The target is a phosphotransferase system HPr family protein from Spirochaetaceae.

Target sequence: MITRELTVTNPKGIHVRPSGLLYKAALKHQSRIVLSKNGQQADCREIVMILALGAQQGDIITLQVEGPDEVEAAAEIEEIFSLNFMDTD

Starting binder sequence: SNSAEEEIEERIENIFFRRLFPKVYKKFRRLKKLPRTKRTRRELRILRKVLRILKSDLGIPDKDYPDI

This is the structural model for those sequences.
Amino acid sequence: MITRELTVTNPKGIHVRPSGLLYKAALKHQSRIVLSKNGQQADCREIVMILALGAQQGDIITLQVEGPDEVEAAAEIEEIFSLNFMDTD
Amino acid sequence: SNSAEEEIEERIENIFFRRLFPKVYKKFRRLKKLPRTKRTRRELRILRKVLRILKSDLGIPDKDYPDI
Repeated sequence: MITRELTVTNPKGIHVRPSGLLYKAALKHQSRIVLSKNGQQADCREIVMILALGAQQGDIITLQVEGPDEVEAAAEIEEIFSLNFMDTD
Repeated sequence: SNSAEEEIEERIENIFFRRLFPKVYKKFRRLKKLPRTKRTRRELRILRKVLRILKSDLGIPDKDYPDI
């Protein structure tokens, strides 16, 4: 299992487009990908749970990834966060 | 080109969330009819938050769905 702490840096937070990116990443991998904020957990295969986090700029998110491709899956999620959810505005 | 592929992906994504909204709204409406418990109150808060995010990002007018 891989555990990381990630910061939401995009101004709008994890709204519809970032949630879609995380969701699509989760579907590519066989590992379970869970994001947590203040005890609220979101399995990234559940789009409603990702949106429900309501994560905003500056929030610290705990990433937990466990499975056969956990290294690759964690790297993809970390990259999405580091690229500011590929938001080009 | 990459630009055309990005546009198609954005359209697919928009359709996905536009179909998601009524499913979440239907669950929200069903939960509002249940007795209020700690669990039901928490679930209603979560669904209301999700619906507000979807409503805003999809450009659904505030006057539509006033019970959110």

Every structure here, like every gain, loss or unchanged outcome, is computed rather than measured.

What happens when the starting binder receives N2P, in its opening loop, and I46K, in helix 2?

Result: The modelled interface improves, and this mutant becomes the parent sequence. The binder's I46 only grazes target A52, whereas K46 rests against it, and binder I53 gains a contact with target H15. Lysine's long hydrocarbon stem may reach further than isoleucine while leaving its charge in water. Position 2 has no lasting contact before or after, but the two mutations' contributions cannot be separated.

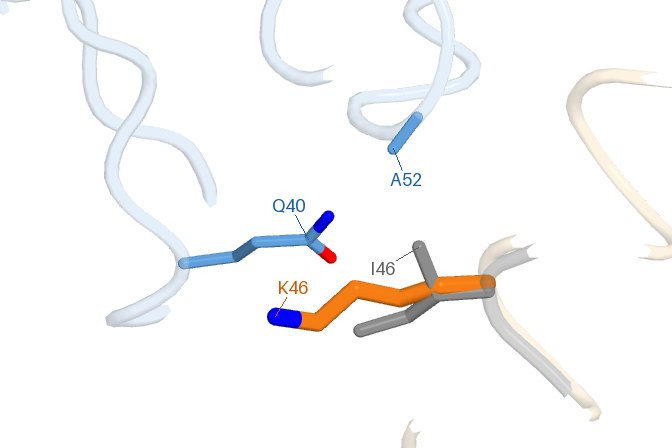
I46K near target Q40 and A52, with the old side chain gray, the new one orange and target residues blue. The close-ups each come from a single predicted structure, whose polar contacts are dashed; the text goes by what most predictions agree on, which may be fewer bonds.

How does the binder respond to F17W in helix 1, together with V50M and I53L in helix 2?

Result: The calculation strongly disfavors this mutant, so the parent sequence stays. In the parent, F17 lies against target V16, G20 and I47; V50 against target V48, L51 and A52; and I53 against target H15 and L51. The mutant cannot be placed reliably on the target. All three replacements are hydrophobic, which suggests that this surface is also sensitive to size and shape.

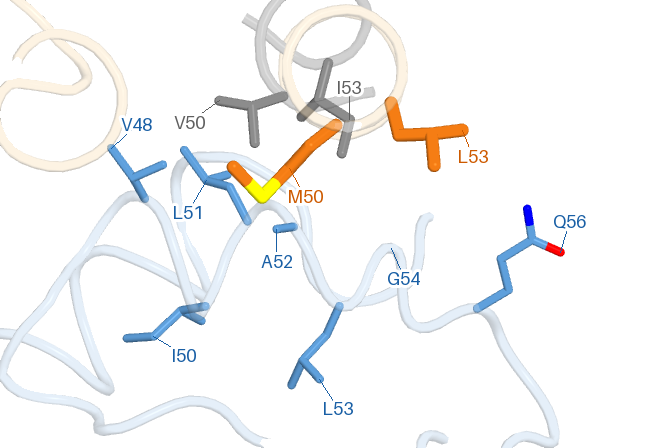
V50M and I53L, overlaid on the parent's pose, near target V48, L51 and A52.

Suppose helix 1 takes E13I while helix 2 takes K46H and K49R. What follows?

Result: The modelled interface deteriorates sharply, and the mutations are dropped. Binder E13 forms a salt bridge with target R17, which I13 trades for nonpolar contact with target V16 and G20. H46 touches target Q40 as well as A52, and R49 keeps the lysine's packing and backbone hydrogen bond with A52. Elsewhere, binder F17 gains target L51, while binder L20 loses target I47. The lost charge pair is a plausible cause, though it is not tested alone.

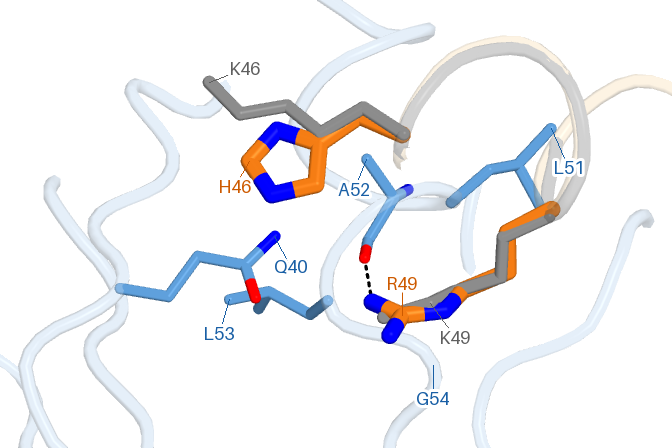
K49R and K46H near target Q40, L51 and A52.

What about E13R, F16Y and L20A, all in the binder's first helix?

Result: This combination is heavily disfavored and is set aside. No dependable pose emerges, so only the old contacts offer clues. Arginine puts a positive charge where E13 pairs with target R17. Tyrosine adds a hydroxyl to a ring that meets target Y23 and I47, and alanine removes most of a side chain that covers target I47 and V48. Any of these could be costly.

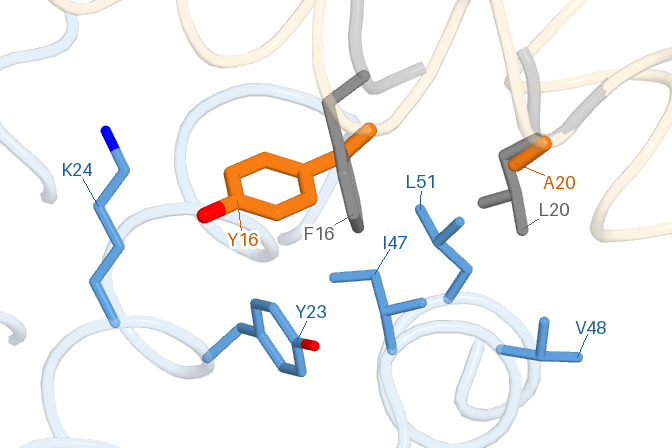
F16Y and L20A, superimposed on the parent's pose, near target Y23, I47 and V48.

How do E13D in helix 1 and V50I in helix 2 fare together?

Result: The calculation disfavors them by a wide margin, finding no convincing placement, and neither is kept. Aspartate retains the charge of binder E13 but may be too short to reach target R17. Isoleucine adds a carbon where binder V50 fits against target V48, L51 and A52, and may crowd them.

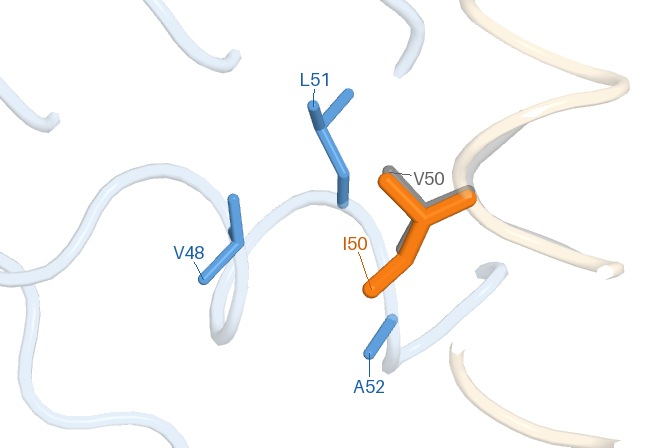
V50I beside target V48, L51 and A52.

What does K49I, in the binder's second helix, do on its own?

Result: It is favored by the calculation and joins the parent sequence. K49 both leans on target A52 and hydrogen bonds to its backbone. I49 keeps only the packing, while binder K46 gains contact with target Q40. The hydrogen bond therefore seems dispensable, perhaps because a nonpolar side chain covers this spot without the cost of drawing a charge away from water.

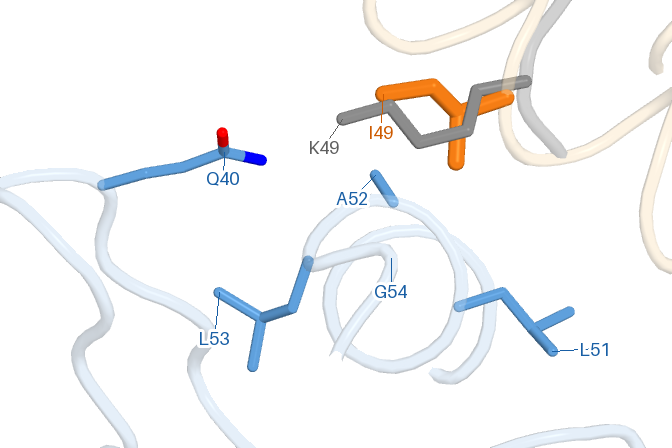
K49I near target Q40, L51 and A52.

What is the effect of E5G in helix 1 paired with E43D in helix 2?

Result: The mutant is disfavored, and the parent sequence stands. Neither binder position holds a contact with the target before or after, so contacts do not explain this. Glycine and aspartate both support helices less well than glutamate, which might matter.

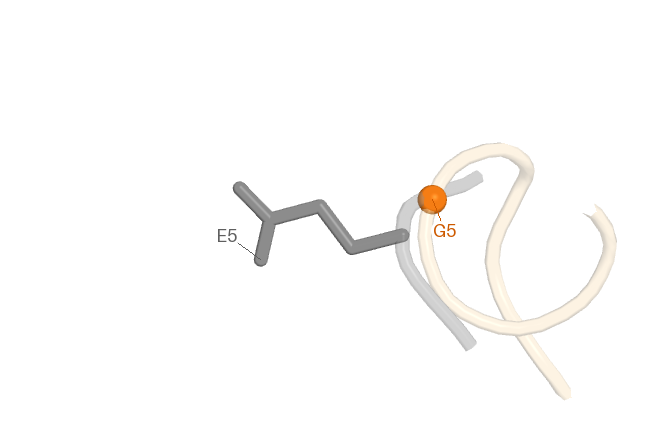
E5G, with no target residue close enough to show.

And if binder E6, early in helix 1, becomes asparagine in the mutant E6N?

Result: The modelled interface is essentially unchanged, and the mutation is not adopted. Neither side chain engages the target steadily, so this charge appears to matter little.

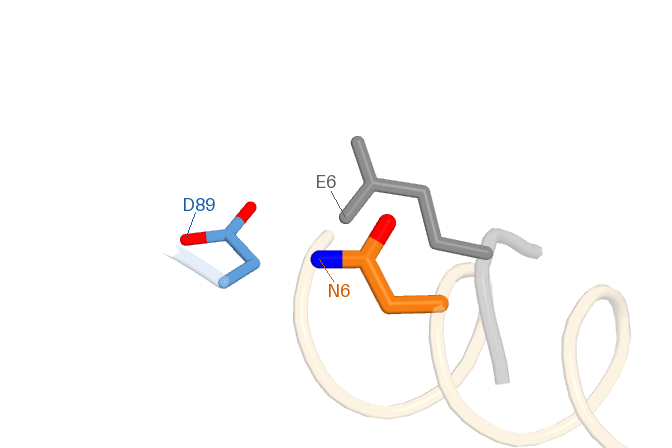
E6N with target D89.

Where does L44I, in helix 2, leave the design?

Result: The calculation is about indifferent, so the binder keeps L44. The mutation moves a branch point at a position where neither residue makes lasting contact with the target.

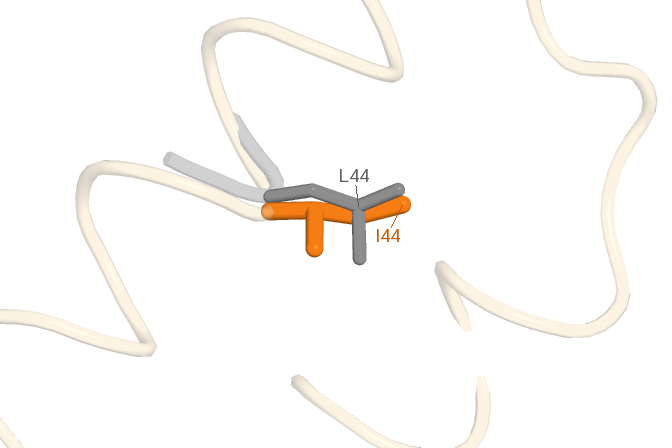
L44I, with no target residue within drawing range.

What comes of combining E9D and F17Y in helix 1 with L47F in helix 2?

Result: The modelled interface deteriorates greatly, and all three are discarded. Binder Y17 keeps the phenylalanine's contacts with target V16 and I47 and adds hydrogen bonds to the backbone of target V16 and G20. Binder position 9 stays out of steady contact, and position 47 only brushes target V48 with either side chain. Burying a hydroxyl may cost more than its new bonds repay, although the other mutations could also be responsible.

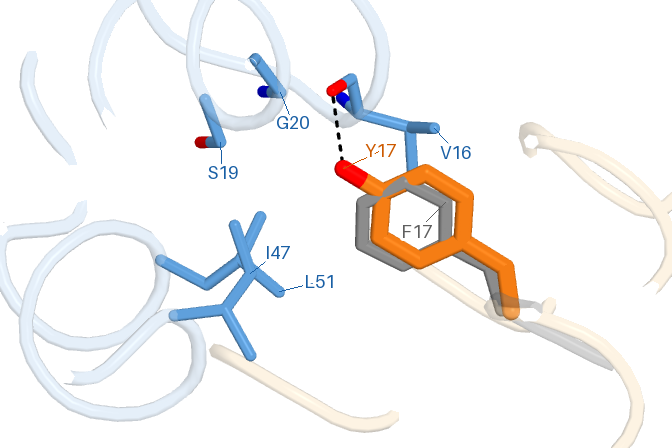
F17Y among target V16, G20 and I47.

How does the calculation treat R11E, a charge reversal in the binder's first helix?

Result: It is strongly disfavored, and R11 stays. The arginine has no persistent target contact, yet the mutant lacks a trustworthy pose, which the contacts leave unexplained. One possibility is that another negative charge destabilizes this glutamate-rich stretch of helix.

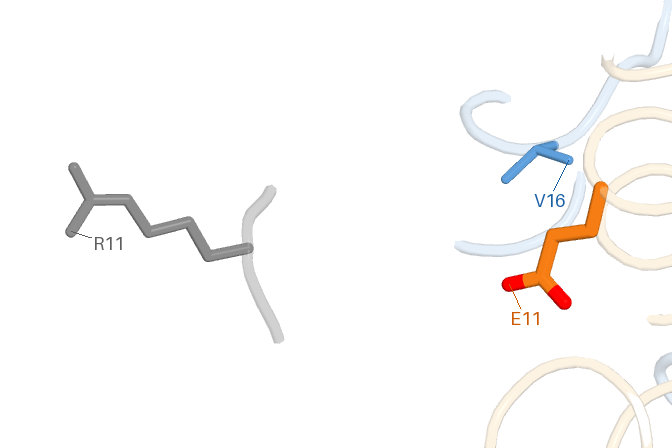
R11E, laid onto the parent's pose, with target V16.

What if helix 1 carries E7L, I12K and K32L?

Result: The calculation favors the mutant, which becomes the parent sequence. None of these binder positions contacts the target consistently, in either form. An effect on the helix or on overall charge is conceivable, but no single mutation can be credited.

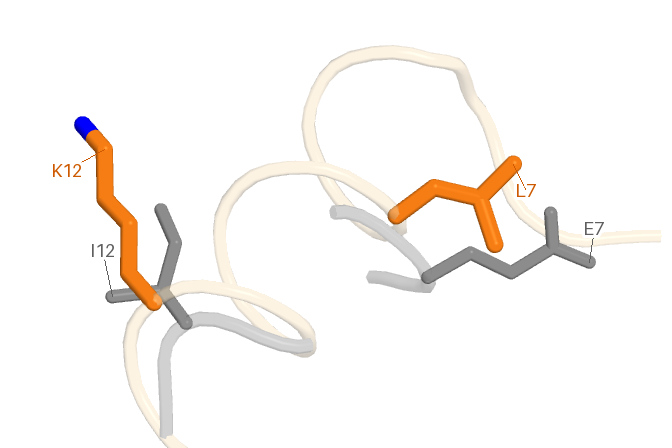
E7L and I12K, with no target residue near enough to draw.

How does E6N in helix 1 behave in this new background?

Result: The effect is again roughly neutral, and E6 is retained. Position 6 still has no steady partner on the target. Binder V50 picks up a contact with target V48, without evident benefit.

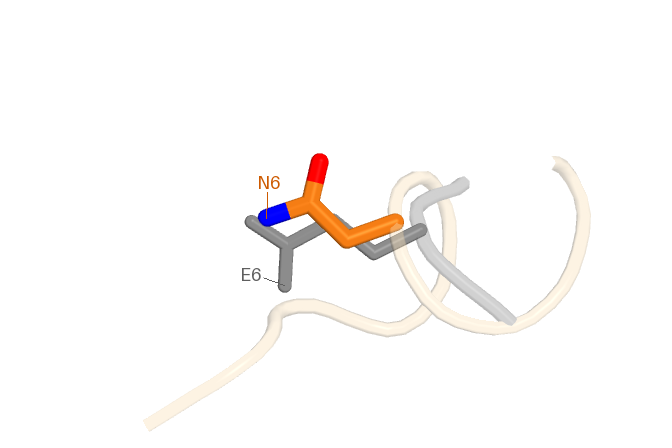
E6N, with no target residue close enough to appear.

What does T37S do in the loop between the binder's helices?

Result: The modelled interface neither improves nor deteriorates appreciably, and the parent sequence is kept. Serine preserves the hydroxyl and gives up a methyl group, and neither residue holds on to the target.

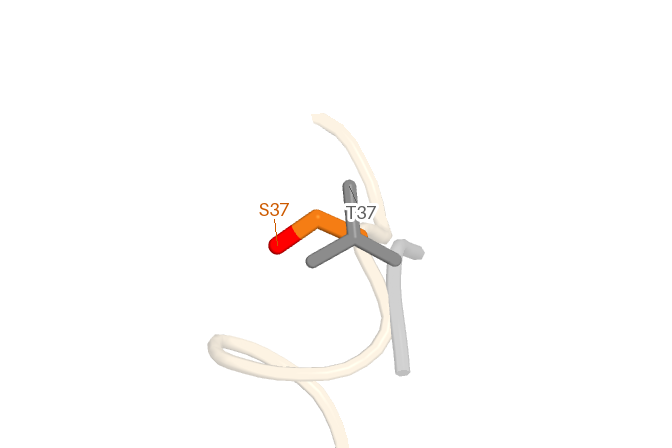
T37S, with no target residue in range.

How does the binder fare with S1G at its N terminus and T40I and K55M in helix 2?

Result: This mutant is severely disfavored and goes no further. It has no reliable placement, although none of the original residues makes a stable target contact. The contacts offer no explanation, and an effect on the binder's own fold is only a guess.

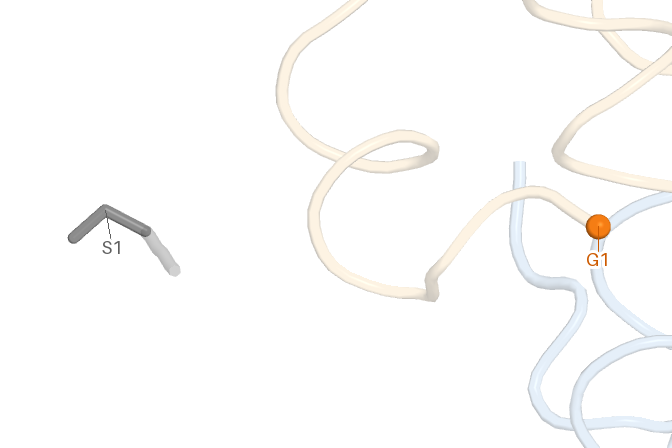
S1G, overlaid on the parent's pose, with no target residue near enough to show.

What happens with A4P, E5G and E6N at the start of helix 1?

Result: The calculation finds little difference, and the mutations are not carried forward. These binder positions lack steady target contacts before and after. Proline and glycine often disturb helices, but may be tolerated so near the end of one. This hints that E43D contributes to the earlier loss with E5G, though the backgrounds differ.

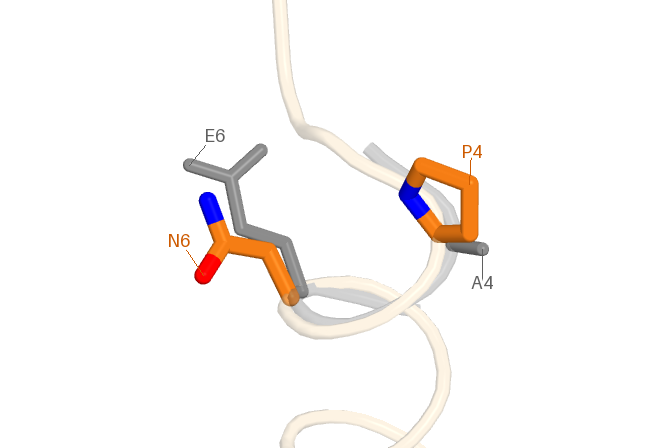
E6N and A4P, with no target residue close enough to draw.

The best design overall carries N2P, E7L, I12K, K32L, I46K and K49I. The calculation strongly favors it over the starting binder and predicts its interface with confidence.

Final sequence: SPSAEELIEERKENIFFRRLFPKVYKKFRRLLKLPRTKRTRRELRKLRIVLRILKSDLGIPDKDYPDI

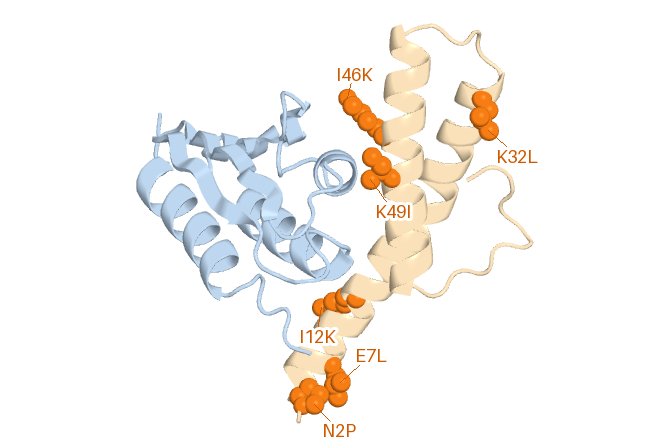
The whole final complex, with the target pale blue, the binder pale orange and side chains that differ from the start as orange spheres.

What, then, does this target want from a binder? The predictions favor a closely fitted hydrophobic face. From helix 1, F16 covers target Y23 and I47, F17 covers target V16, G20 and I47, and L20 meets target I47 and V48. From helix 2, the aliphatic I49, V50, I53 and L54 gather around target L51 and A52, with I53 also reaching target H15. The long side chain of binder K46 lies against target Q40 and A52. At position 49, isoleucine is preferred to a hydrogen-bonding lysine, the only gain traced to a single mutation.

Two acidic binder residues complete the predicted interface. E13 pairs with target R17, while D57 pairs with target K12 and hydrogen bonds to target H15 and the backbone of V16, although no mutant tests D57.

The predictions favor keeping glutamate at binder position 13, phenylalanine at 16 and 17, leucine at 20 and valine at 50. Every mutant that alters these is strongly disfavored, even with conservative replacements, though each carries several mutations. They also argue against reversing the charge of binder R11, and against assuming that a residue without target contacts is free to change.